# Designing a minibinder for a bacterial PPC domain-containing protein

The target was a PPC domain-containing protein from bacteria.

Target sequence: MNFMAILHNVTSAGRWMGKLGRGDDLLESISLICRDNNIRLGRVEAIGAVEKAVLGYYHQQNRAYEFFSLDTPHEITSLMGNISLRDGEPMVHAHVMLSDEKGMVHGGHLAPGTIVFACELIIEAFDGPELNRGMDKETGLPLWNM

Starting binder sequence: SSEEQVKALAGQLGMDDKEQLKLYRQARILARDIGMTLEEFEKFLETVPGLSEADQAAAIAMYKVVIENEERKQQ

Computed backbone of the complex, before any changes:
């Protein structure tokens, strides 16, 4: 089997464990942490709860995002993301799984408008080759230039 | 700078400095990191309950400034 994957070797450059404040924007807060700590390559994960959310879904045929709101509190059962660069500045790309009061899960691309009730996170910075995002003509998504 | 332009528009909406900076940062994330187009942003605003026509127009104007600035950085 011929694999078409392109890989960079990376090593750990630091790890943070922390919590966010109630009322903070989830994605904006993670983005500020990355900027303030000069984290240019890394990963993030988190659990907690949100008061409300805005999530995106990419329509592959239309090459366009559709955004939708969850206007009730949800558990953050999973947040996973990576940190890389867009135009030389850190960019956080994250997806979440959010469960409602009955345990139904809504997932998608994390967007501004997702408001923290409680959030405990882990961020790991990496040393390695830079990953800069550019618009990918085949998908219409901003992917790593590799 | 686009931050100064966004702050001027937000000031017309009566937002204080802290709210203006938060608005700019969130708009920048939408435009640069997520890649939300102006059309997608306009469609999303149509679904927001209680948003006046004046507030929608101001949000669209601000977002257009942010998008244009991010596009120039890519050139």

All structures and binding outcomes described here were computed, and none was measured.

## 1. R25H and F44M

The first step changed R25 in the binder's helix 2 and F44 in helix 3. Neither had assignable contacts, because the starting design had no reliable placement on the target. The pair was predicted to impair binding and was dropped. The variant could not be placed either, leaving the decline unexplained.

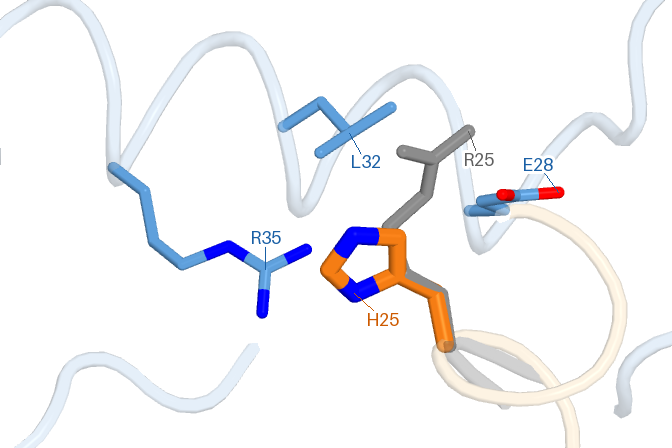
R25H near target E28, L32 and R35, with the old side chain gray, the new one orange and target residues blue. The close-ups each come from a single predicted structure, whose polar contacts are dashed; the text goes by what most predictions agree on, which may be fewer bonds.

## 2. F44Y and Q74R

Still without known contacts, the starting binder received F44Y and, in helix 4, Q74R. These changes were expected to help, and gave the best design so far. A defined interface appeared: Y44 rested against the target's V54, and R74 formed a salt bridge with target D87, despite lying near the positive R86. Either change could have helped settle the binder.

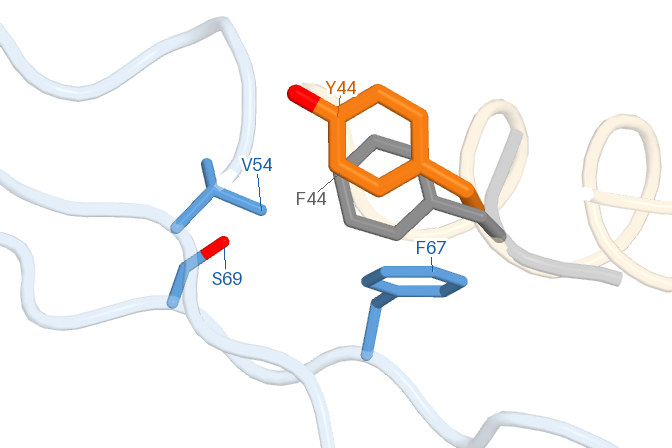
F44Y with target V54, F67 and S69.

## 3. M36R

The binder's loop residue M36 lay against the target's F67. Replacing it with arginine was predicted to impair binding, so methionine stayed. The variant lost its defined position, probably because a charged group suited this aromatic surface less well than a nonpolar side chain.

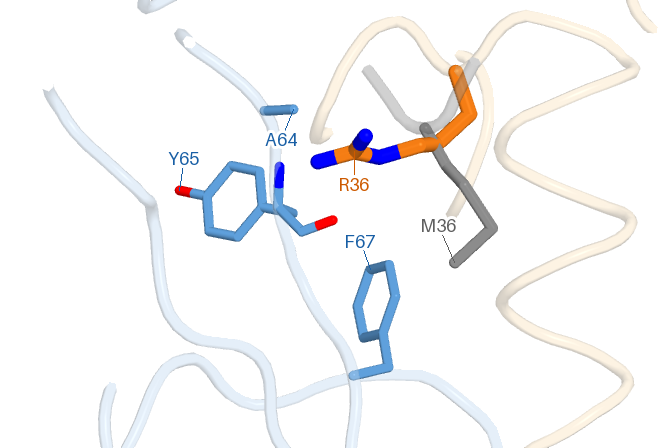
M36R with target A64, Y65 and F67.

## 4. I29N and M36T

In helix 2, I29 touched the target's L27, E28 and P112, while M36 covered target F67. Changing both was expected to hurt greatly, and the pair was discarded. No dependable binding mode remained. The smaller, more polar side chains plausibly weakened hydrophobic contact at both sites.

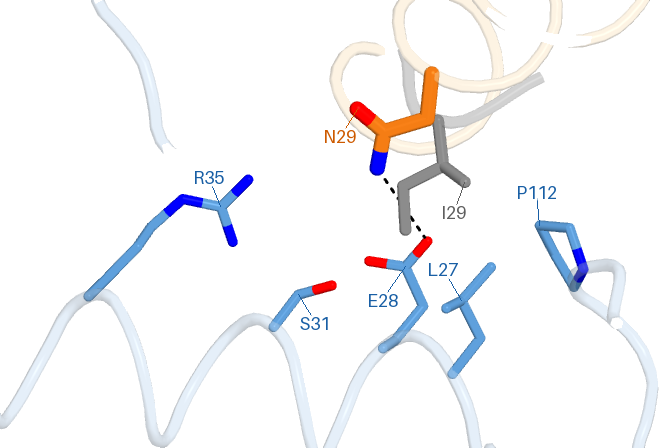
I29N with target L27, E28 and P112.

## 5. R25N and Y44V

The binder's R25 made a salt bridge with target E28 and leaned on L32, close to the like-charged R35. Y44 met target V54. Binding was predicted to be impaired, and both original residues stayed. The variant's placement was uncertain, but asparagine could not form a salt bridge, and valine probably lacked the ring's reach.

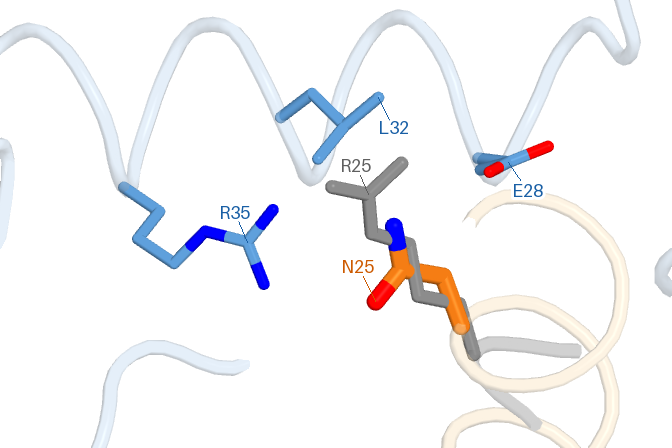
R25N with target E28, L32 and R35.

## 6. K22Y and D33M

Both changes fell in helix 2, where K22 grazed the target's E28 and D33 sat against its M91. They were expected to hurt severely and were not kept. The binder no longer docked convincingly. Removing a positive charge near target E28 may have mattered, but the modest original contacts did not explain so large a loss.

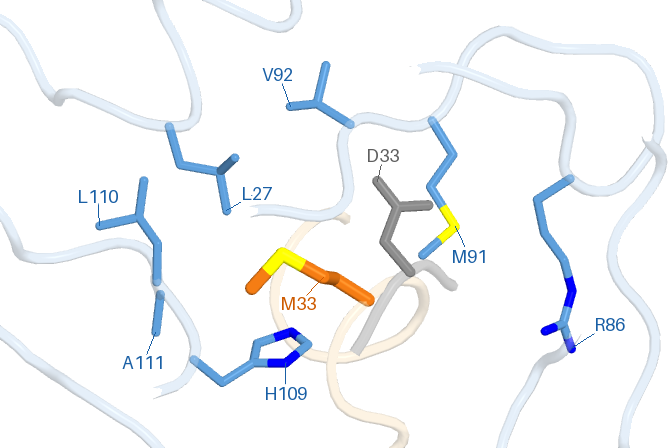
D33M, laid onto the earlier design's pose, with target R86, M91 and H109.

## 7. R25L, R28Y, I34P and E40D

The binder's R25 and R28 formed salt bridges with target E28 and E89, respectively. I34 touched target F67, H109 and A111, and E40 in helix 3 hydrogen-bonded to the backbone of target Y65. This set was predicted to impair binding greatly and was abandoned. No reliable complex emerged. Both bridging charges were gone, and proline may have distorted the end of helix 2.

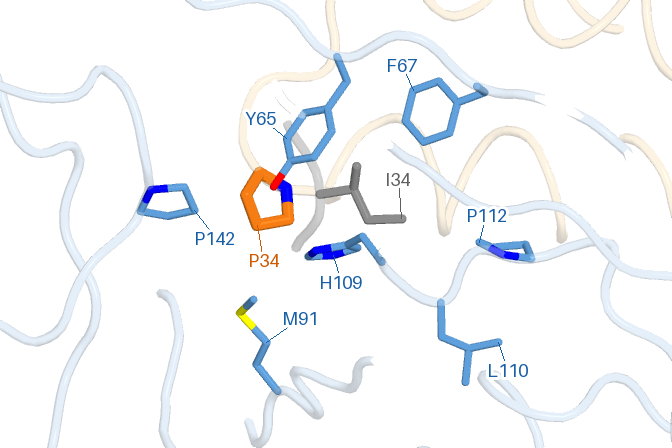
I34P, laid onto the earlier design's pose, with target Y65, F67 and H109.

## 8. R25E, Q26E, I29V and R32K

Along helix 2, R25, Q26 and I29 all met the target's E28, Q26 through a hydrogen bond. R32 hydrogen-bonded to the target backbone at R86, E89 and P90. The changes were expected to hurt badly, and none was retained. With the binder's position unresolved, the cause could only be inferred: the new glutamates probably repelled target E28, and lysine lacked arginine's broad array of hydrogen-bond donors.

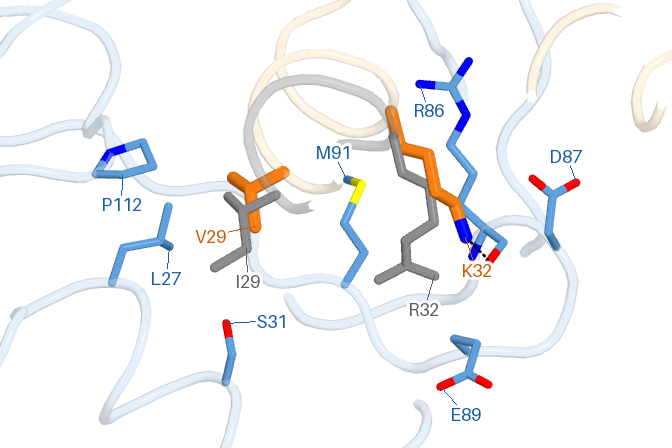
R32K and I29V with target L27, R86, E89 and P112.

## 9. T47V

T47, in the binder's helix 3, had no persistent contact with the target. Valine here was predicted to improve binding and was carried forward. V47 settled against target F67, and its backbone hydrogen-bonded to target S69. Y44 also reached F67, although E40 lost its hydrogen bond. Exchanging a hydroxyl for a methyl group probably suited the aromatic surface while preserving side-chain size.

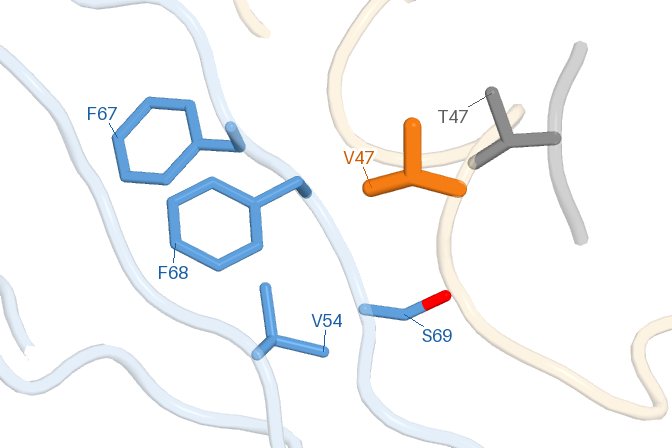
T47V with target V54, F67 and S69.

## 10. R25Q and R32K

R25 still bridged to the target's E28, and R32 still bonded to the target backbone at R86, E89 and P90. A large impairment of binding was predicted, so both arginines remained. The variant found no trustworthy placement. Glutamine lacked the charge and lysine the branched tip, and either loss could have been responsible.

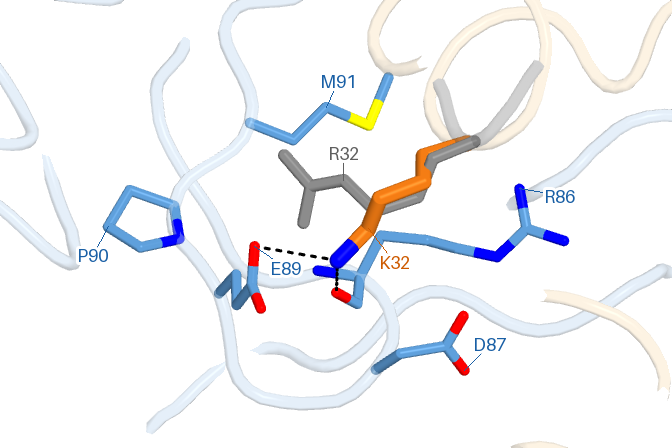
R32K with target R86, E89 and P90.

## 11. Q26N and I34F

The binder's Q26 hydrogen-bonded to target E28 and touched P112, while I34 lay against target Y65, F67 and H109. This step was expected to help and became the best design so far. N26 gave up target E28 but kept P112. F34 preserved the isoleucine's contacts and added target A111, suggesting that a larger ring fitted this aromatic patch, though it was not tested alone.

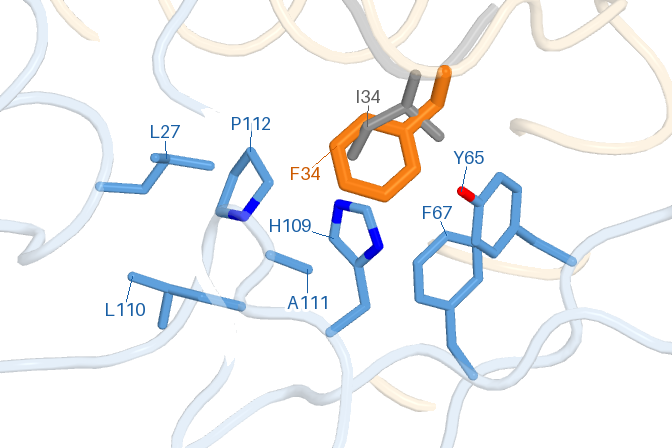
I34F with target Y65, F67, H109 and A111.

## 12. Q5E, K22R, M36L and E40Q

Q5, in helix 1, had no lasting target contact. K22 brushed the target's G23 and E28, M36 rested on its F67, and E40 skimmed its A64. Together the changes were predicted to improve binding, and all were kept. R22 gained a salt bridge with target E28 and a hydrogen bond to the backbone of G23. The other changed positions behaved as before, L36 still meeting target F67. Arginine's new bonds offered a plausible, unproven explanation.

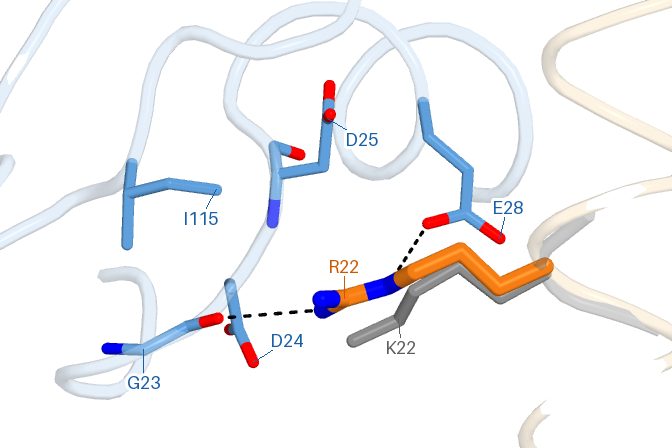
K22R with target G23, D25 and E28.

## 13. R25F, D33G, F34Y and Y44W

R25 paired with target E28, D33 touched target M91, and F34 occupied the aromatic patch. Y44 contacted target V54 and F67 and hydrogen-bonded to the backbone of P112. The combination was expected to hurt greatly and was set aside. Y34 added a hydrogen bond to the backbone of target L110, but F25 lost the salt bridge, G33 only grazed target M91, and W44 left target V54. These losses, perhaps with glycine loosening the helix, apparently outweighed the gains.

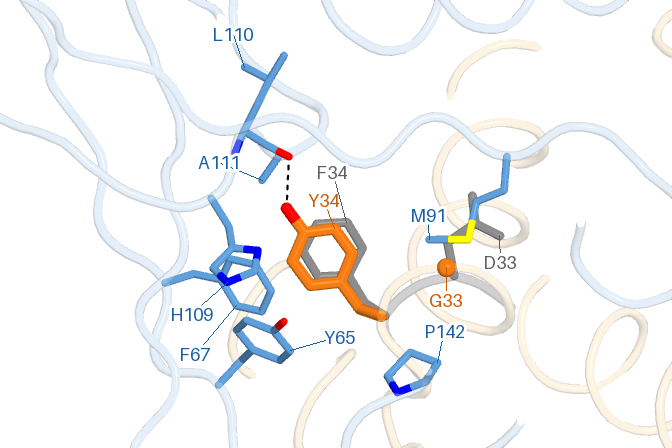
F34Y and D33G with target F67, M91, H109 and L110.

## 14. L30V, F34K, V47L and V48F

The binder's L30, F34 and V47 all bordered target F67, while the loop residue V48 lightly touched target V54. Binding was predicted to be sharply impaired, and the changes were dropped. No credible docking survived. Lysine probably brought an unwelcome charge into the aromatic patch, and the resized nonpolar residues may have disturbed the fit.

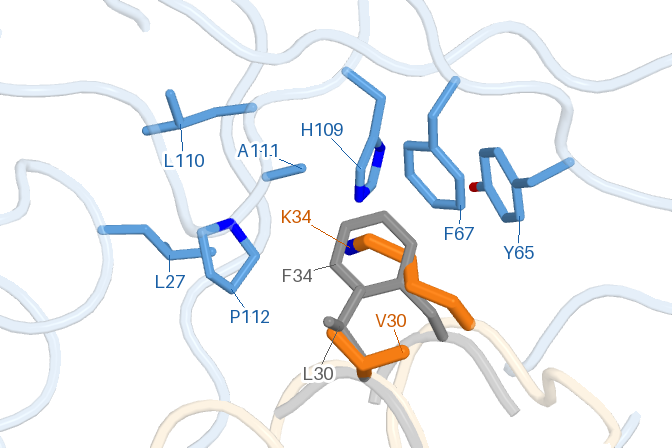
F34K and L30V with target Y65, F67, H109 and P112.

## 15. E19Q

E19, early in helix 2, made no regular contact with the target. Glutamine was expected to make little difference and was not adopted. Q19 also stayed clear of the target, consistent with a position where charge mattered little.

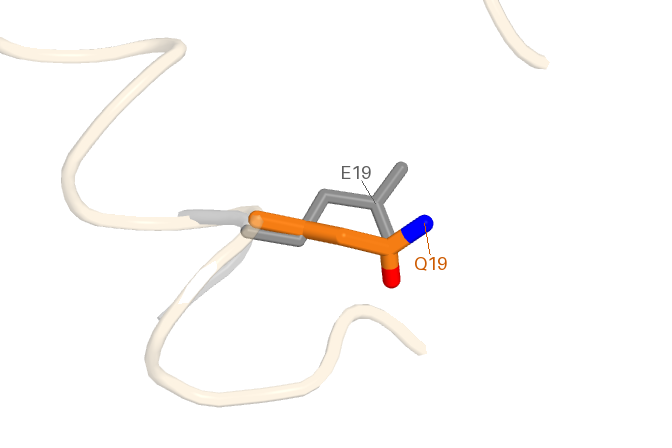
E19Q, with no target residue close enough to be drawn.

## 16. E19Q, A27L and N69D

E19Q returned alongside A27L in helix 2 and N69D in helix 4. None of the original residues touched the target consistently. The set was predicted to improve binding and was kept. The new residues made no steady contacts either, but binder N26 and I29 regained target E28, while other contacts lapsed. Since E19Q alone had been neutral, an indirect effect involving the other changes seemed likely, though the contacts did not establish one.

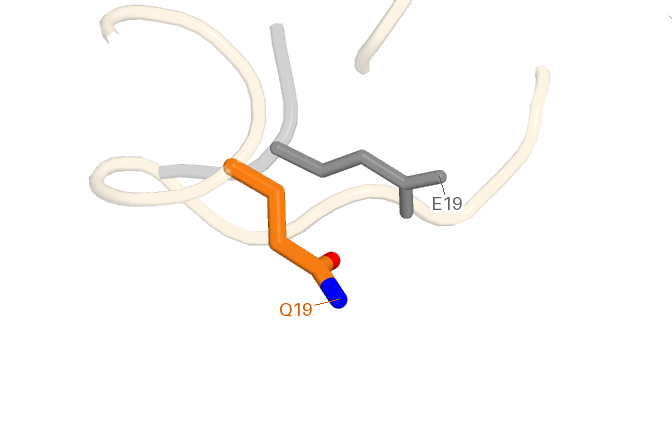
E19Q in the combined variant, with no target residue near enough to show.

## The final design and what the predictions favored

Step 16 gave the best design overall, with a confidently modelled interface and far better predicted binding than the start.

Final binder sequence: SSEEEVKALAGQLGMDDKQQLRLYRNLRILARDFGLTLEQFEKYLEVVPGLSEADQAAAIAMYKVVIEDEERKRQ

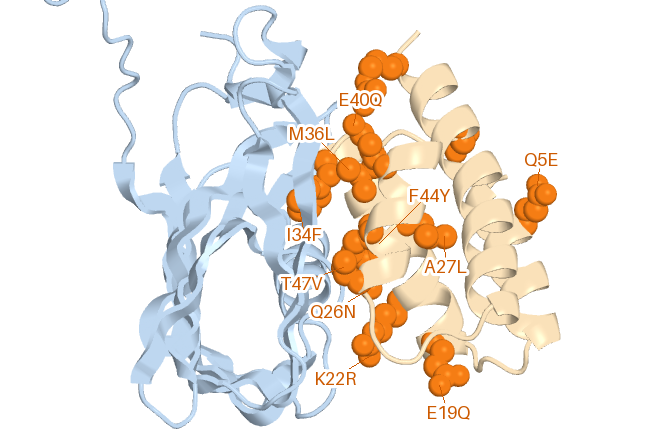
The final complex, with the target pale blue, the binder pale orange and side chains that differ from the start as orange spheres.

The predictions favored nonpolar and aromatic side chains around the target's V54, Y65, F67 and P112. The binder supplied I29, L30, F34, L36, Y44 and V47. The clearest evidence came from single changes: valine was preferred to threonine at 47, and methionine to arginine at 36.

Around that surface, the predictions favored arginines. Binder R22 and R25 faced the target's acidic D25 and E28, R28 paired with target E89, and R74 with target D87. R32 bonded to the target backbone at R86, E89 and P90. Every variant replacing R25 or R32 fared worse, although neither was changed alone.

The features to avoid, by these predictions, were acidic residues facing target E28, charges against target F67, and the loss of those arginines, even to lysine at 32. Proline or glycine near the end of helix 2 was also suspect, though each appeared only alongside other changes.